Student: The target is a YozE SAM-like domain-containing protein from Bacillaceae, possibly just one domain of it. The site is a mostly helical surface, and the binder is a 124-residue nanobody, with both chains numbered sequentially.

The target sequence is: MVTKNGSKLSKTYFKSYMQLVMSSREFSLDEARAYAFAEIFQNDETTNGPASFEQFELAYEEMVAEQDLSN

The starting nanobody is: EVQLLESGGGEVQPGGSLRLSCAASGFLSSFDFLSWYRQAPGKQREWVSTIMRDGFTIYAESVKGRFTISRDNAKNTLYLQMSSLRAEDTAVYYCATQRIREVGTRVYIEPDYWGQGTLVTVKP

The predicted pose of the binder on its target:
Amino acid sequence: MVTKNGSKLSKTYFKSYMQLVMSSREFSLDEARAYAFAEIFQNDETTNGPASFEQFELAYEEMVAEQDLSN
Amino acid sequence: EVQLLESGGGEVQPGGSLRLSCAASGFLSSFDFLSWYRQAPGKQREWVSTIMRDGFTIYAESVKGRFTISRDNAKNTLYLQMSSLRAEDTAVYYCATQRIREVGTRVYIEPDYWGQGTLVTVKP
């Protein structure tokens, strides 16, 4: 299985990835999500198993909420 | 204290290749992110590429498809394989380590250590 360690493809992992993309490439959160989905999941929800995609969605949802609080 | 030392820079013709190395005094596997940055004369330092602890990589658009970041944990060394080099790639290249910091649910990426740099010159 591609995902052999929950902490490696965890909510925190996905948040750190999207945070890195936002800061390094000056992407919006939605652009960072799209980039992460393309690079990590090859635009396929099943690439790393359903548990990994659930963690990815949770990461994005938390970042959206955190961004809204900063408005 | 971790010390980083870059090597492998030099002069190369356009279209040429170079492999940069970054040797560390501490274990590179203990950092969440390892990165390359570059600074051309008279310009601000810009990010080039990052490799995460699990091996996933990300590249600046200007180098994607031409540069490959990698690491060798046994040799405790970070690499940047550069190909199809252009005059615009002329710069001092720095390696850096970064860590994840969590505050509540928020995630931050903090620089830790920087190397001293290695000069890459692509001839006109």

How are the designs judged?

Tutor: Both the structures and the binding outcomes drawn from them are computed, not measured. Each round edits the incumbent, the best design so far, and is compared with it.

Student: Round 1 makes M52F, T105H and V107L in the binder. M52 rests on target Y13 and Y17, T105 hydrogen-bonds to target K15 and E66, and V107 lies against target K15 and S16. What happens?

Tutor: The variant is predicted to bind far worse, and has no reliable pose. All three side chains grow, so crowding is plausible, but no single edit can be blamed.

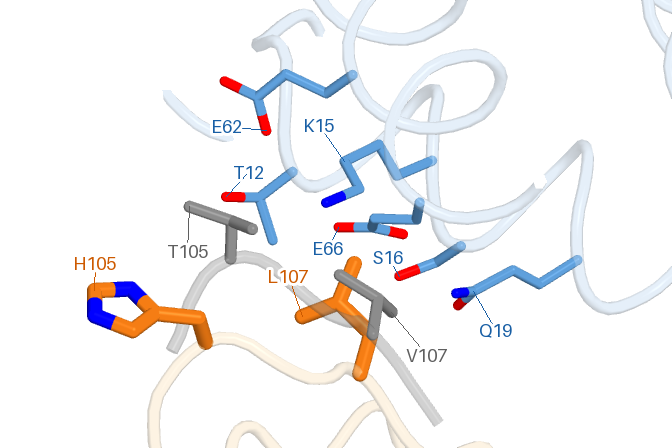
V107L and T105H are shown with old side chains gray, new ones orange, and target residues including K15, S16 and E66 blue. In every panel, a dashed line is a polar contact in that particular model; the text counts only contacts that most of the models share.

Student: Round 2 tries R106Y in CDR3, where the arginine leans on target E66 and hydrogen-bonds to its backbone.

Tutor: Predicted binding is about the same, so the starting design stays. Tyrosine keeps the packing without the hydrogen bond, suggesting that bond is dispensable.

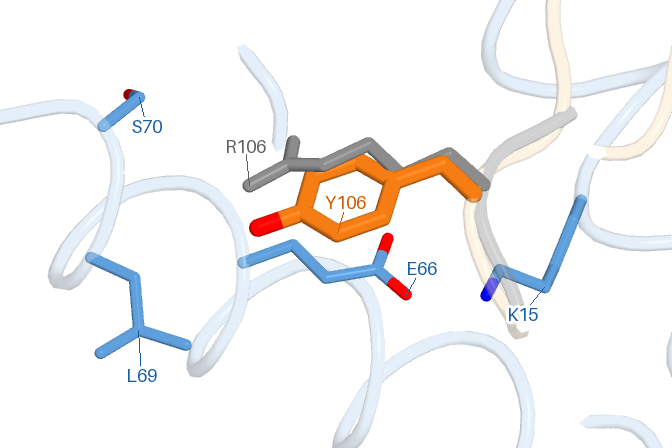
R106Y is shown beside target K15, E66 and L69.

Student: Round 3 pairs R106Y with F33S, replacing a CDR1 ring that sits against target S16 and L20.

Tutor: The modelled interaction gets weaker, and the binder's placement is uncertain. Since R106Y alone changes little, losing the ring is the likelier cause in this background.

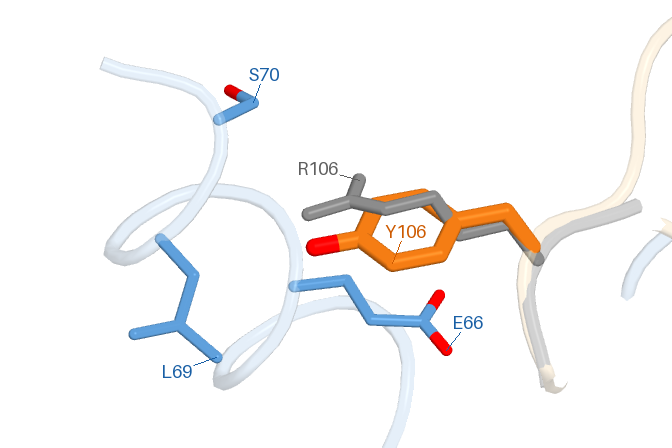
R106Y appears with target E66, L69 and S70.

Student: Round 4 combines F56V and T105Q. F56, in CDR2, meets target L9, Y13 and I40, while T105 bonds to target K15 and E66.

Tutor: This one is predicted to bind worse, with no dependable pose. Valine may be too short for that hydrophobic patch, or glutamine too long for threonine's place.

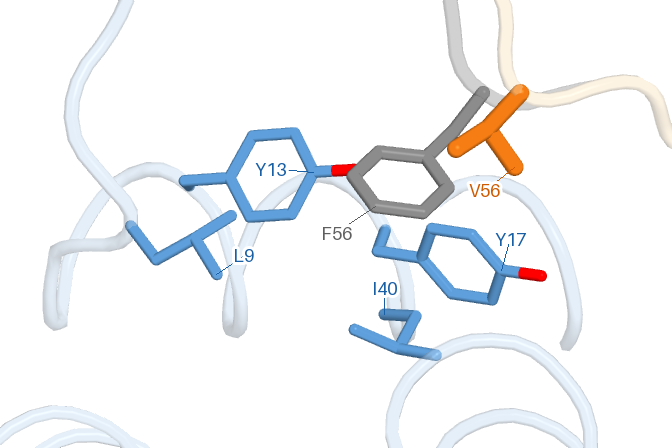
F56V is shown among target L9, Y13, Y17 and I40.

Student: Round 5 brings F31L, F33S and D54G. F31 in CDR1 has no steady partner, F33 covers target S16 and L20, and D54 in CDR2 rests on target Y13.

Tutor: The modelled interaction gets stronger, making this the incumbent. L31 still has no steady partner, S33 grazes target L20, and G54 grazes target T3 and Y13. Binder T50 loses its packing on target L20, but M52 picks it up. Binder R53 gains a backbone hydrogen bond to target Y13, and F56 reaches target Y17. Glycine may let CDR2 settle closer, though the edits cannot be separated.

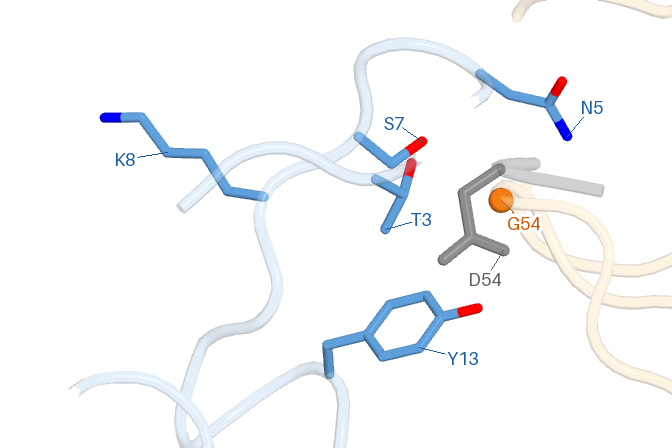
D54G is shown near target T3, S7 and Y13.

Student: Round 6 makes G54S, T57K and I109L. G54 skims target T3 and Y13, T57 has a backbone hydrogen bond to target Y17, and I109 contacts target Q19 and L20.

Tutor: It is predicted to bind far worse. Without a trustworthy pose, contacts cannot explain why, although two of the edits could disturb CDR2.

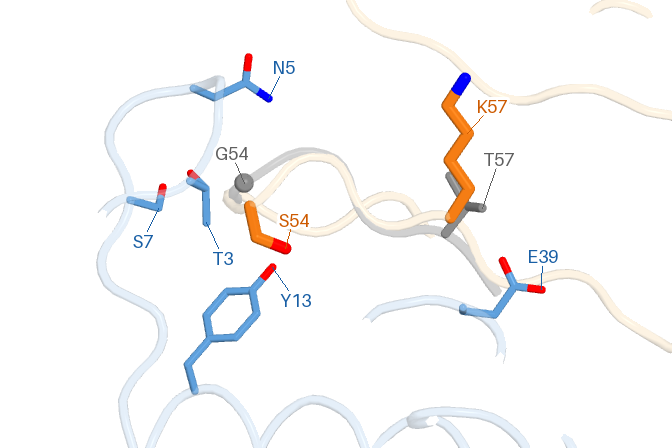
G54S and T57K are laid onto the earlier design's pose, near target T3, Y13 and E39.

Student: Round 7 tries S33I with R106Y. S33 only brushes target L20, and R106 still packs and hydrogen-bonds at target E66.

Tutor: The pair is predicted to bind better, and both edits carry forward. I33 packs against target L20, Y106 lies on target E66, and binder E102 gains a hydrogen bond to target T12. Restored hydrophobic contact at 33 is a plausible reason, though R106Y's neutral result comes from another background.

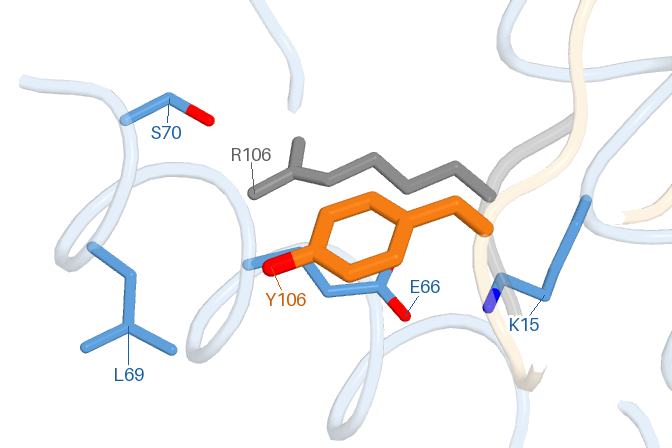
R106Y is drawn with target K15, E66, L69 and S70.

Student: Round 8 is I58E. This CDR2 isoleucine nestles among target Y17, L20, V21 and Y35.

Tutor: The modelled interaction becomes far weaker, and no convincing pose emerges. Burying a charge among those hydrophobic groups probably costs glutamate its water with little in return.

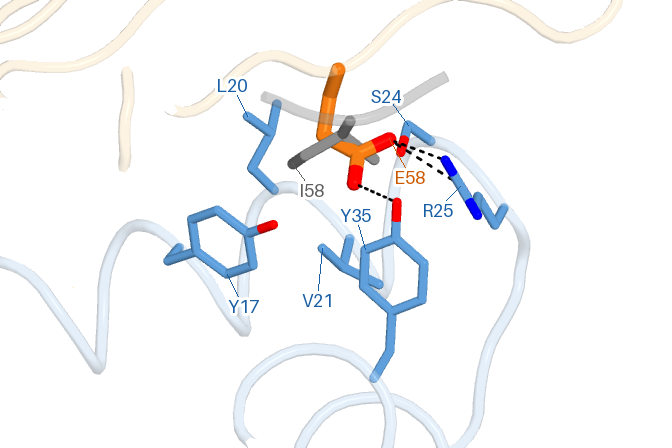
I58E is shown amid target Y17, L20, V21 and Y35.

Student: What about round 9, with T50V, F56Y and Q98L? T50 and Q98 lightly touch target L20, and F56 contacts target M1, Y13, Y17 and I40.

Tutor: Predicted binding is far worse. V50 and L98 still only graze target L20, Y56 keeps just target Y13 and I40, and binder K64 loses its salt bridge to target E39. The added hydroxyl may suit the patch poorly, but it is not tested alone.

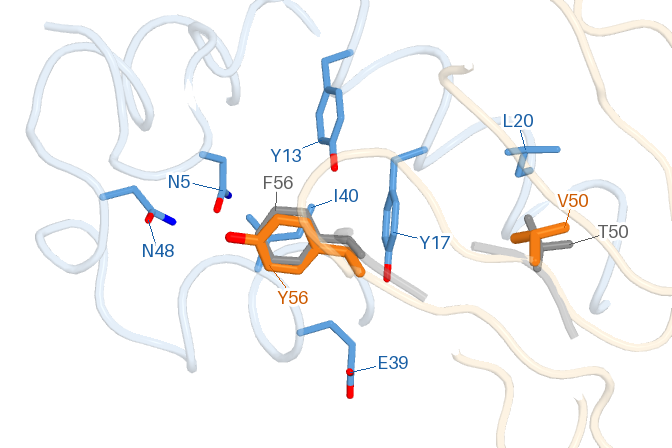
F56Y and T50V appear with target Y13, Y17, L20 and I40.

Student: Round 10 makes R53F, G55M and Q98R. R53 has its backbone bond to target Y13, G55 brushes that same ring, and Q98 brushes target L20.

Tutor: The modelled interaction weakens sharply. F53 lies on target Y13, M55 finds no steady partner, and R98 skims target L20 and S24. Binder T50 gains packing on target L20, but I33 loses it, while M52 loses target Y13 and T57 its bond to target Y17. This suggests a shifted CDR2.

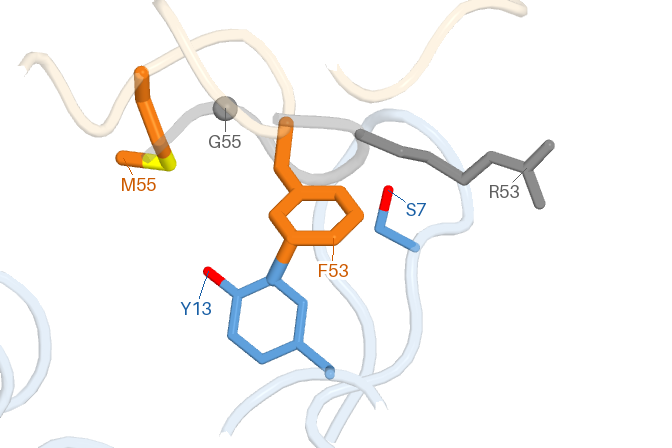
R53F and G55M are shown beside target S7 and Y13.

Student: Round 11 is I100V, in CDR3, where isoleucine rests on target S16.

Tutor: Predicted binding hardly moves, and the incumbent stays. Valine only grazes target T12 and S16, so the extra carbon seems to matter little.

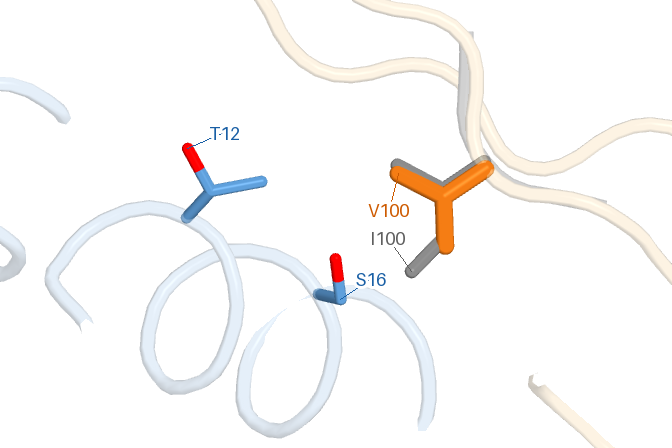
I100V is shown with target T12 and S16.

Student: Round 12 pairs T105E with Y108T. T105 has a backbone bond to target K15, packs against target E62 and hydrogen-bonds to target E66. Y108 just reaches target Q19.

Tutor: This variant is predicted to bind worse. T108 still skims target Q19. E105 keeps only the backbone bond and puts a negative charge near target E62, so repulsion may contribute.

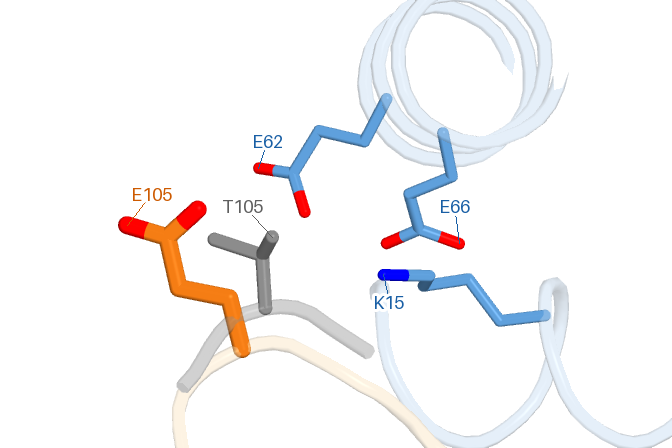
T105E is drawn beside target K15, E62 and E66.

Student: Round 13 takes G54S alone, at the glycine that grazes target T3 and Y13.

Tutor: The modelled interaction gets far weaker. Serine packs against target Y13 and hydrogen-bonds to it, yet binder R53 loses its backbone bond there. The loop probably needs glycine's small size or backbone freedom, which could also account for round 6.

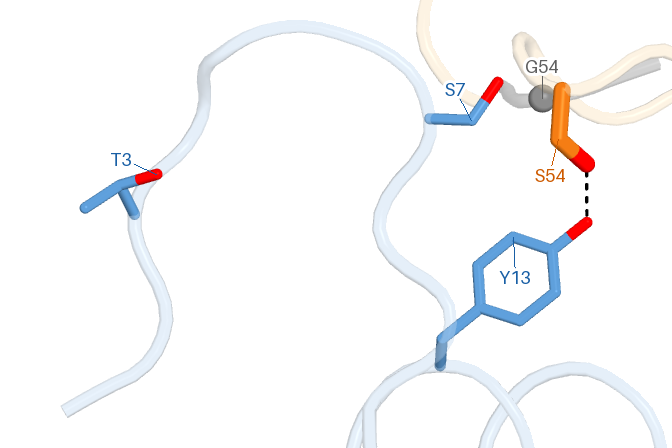
G54S appears with target T3, S7 and Y13.

Student: Round 14 combines F56E, T105I and Y108R. F56 meets target M1, Y13, Y17 and I40, T105 meets target K15, E62 and E66, and Y108 brushes target Q19.

Tutor: Together they are predicted to bind worse. E56 keeps most of the packing and hydrogen-bonds to target Y13, but binder R53 loses its bond there. I105 retains only the backbone bond to target K15, and R108 has no steady contact. Either loop could be responsible.

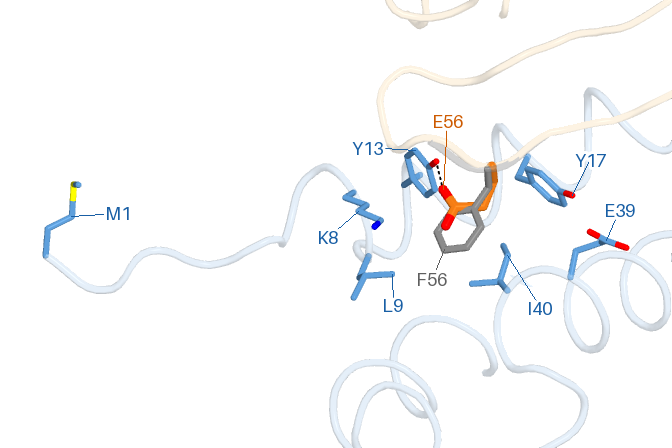
F56E is shown among target Y13, Y17, E39 and I40.

Student: Round 15 changes that same threonine, beside target K15, E62 and E66, on its own: T105N.

Tutor: The modelled interaction gets weaker. Asparagine keeps the backbone bond to target K15 but loses E62 and E66. Polarity alone seems insufficient, and threonine's compact pairing of hydroxyl and methyl probably fits better.

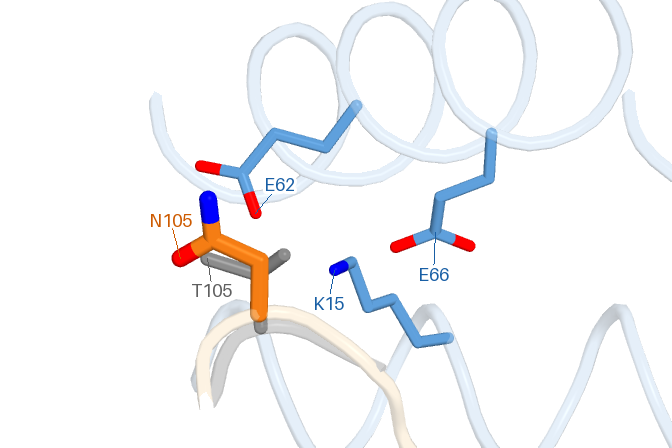
T105N is shown next to target K15, E62 and E66.

Student: Round 16 is Y59K, at a CDR2 residue with a backbone hydrogen bond to target R25.

Tutor: It is predicted to bind better and becomes the incumbent. The backbone bond persists, while binder K64 loses its salt bridge to target E39. These contacts do not explain the gain.

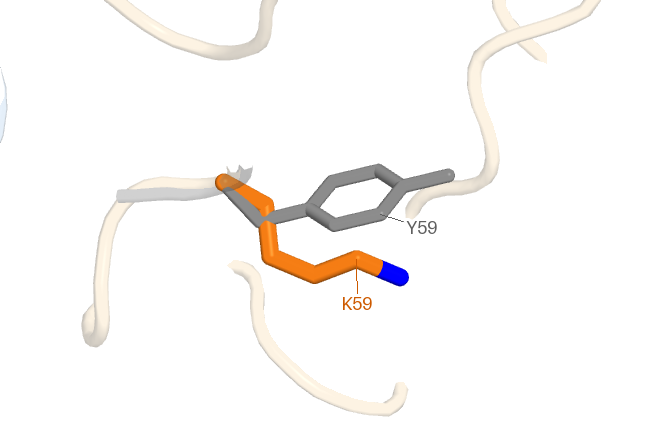
Y59K is shown with no target residue close enough to draw.

Student: Round 17 joins F56Y and I100N. F56 now contacts target L9, Y13, Y17 and I40, and I100 rests on target S16.

Tutor: Predicted binding is far worse. The binder adopts a different pose, with Y56 on target R25 and F27 and N100 bonded to target E31. Making both contacts more polar may undermine the original arrangement.

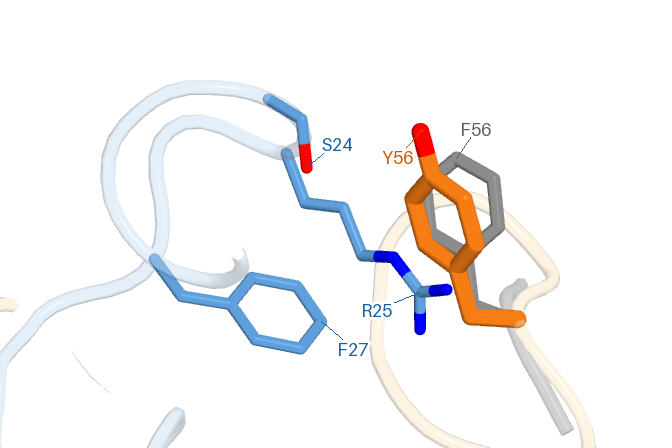
F56Y is shown near target S24, R25 and F27, with the old binder laid onto the new pose.

Student: Which design is best overall?

Tutor: The incumbent from round 16, carrying F31L, F33I, D54G, Y59K and R106Y relative to the start. It is predicted to bind far better than the starting nanobody, with a confidently modelled interface.

Its sequence is: EVQLLESGGGEVQPGGSLRLSCAASGFLSSLDILSWYRQAPGKQREWVSTIMRGGFTIKAESVKGRFTISRDNAKNTLYLQMSSLRAEDTAVYYCATQRIREVGTYVYIEPDYWGQGTLVTVKP

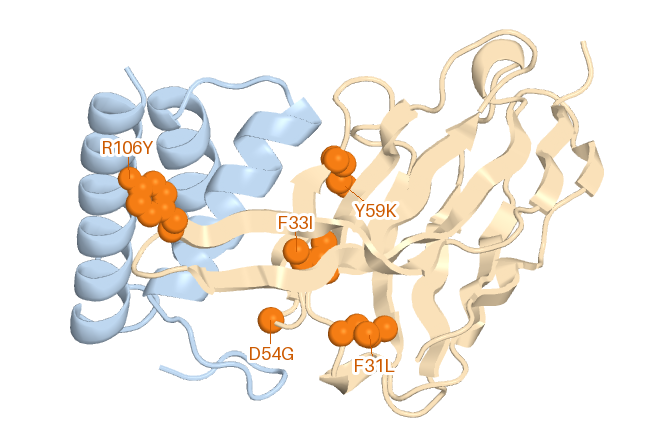
The final complex has the target in pale blue and the binder in pale orange, with side chains that differ from the start as orange spheres.

Student: So what does this target want from a binder?

Tutor: The predictions favor hydrophobic cover over target Y13, Y17, L20, V21 and I40, supplied by binder I33, M52, F56, I58 and I109. They favor glycine at binder position 54, and threonine at 105 facing target E62 and E66. Binder W47, E61 and the backbone of K59 hold target R25, with lysine preferred to tyrosine at 59. Binder position 100 tolerates valine, and 106 takes arginine or tyrosine.

The clearest things to avoid in the binder are glutamate at 58, serine at 54 and asparagine at 105. Replacing F56 also looks unfavorable, though that evidence comes only from combined edits.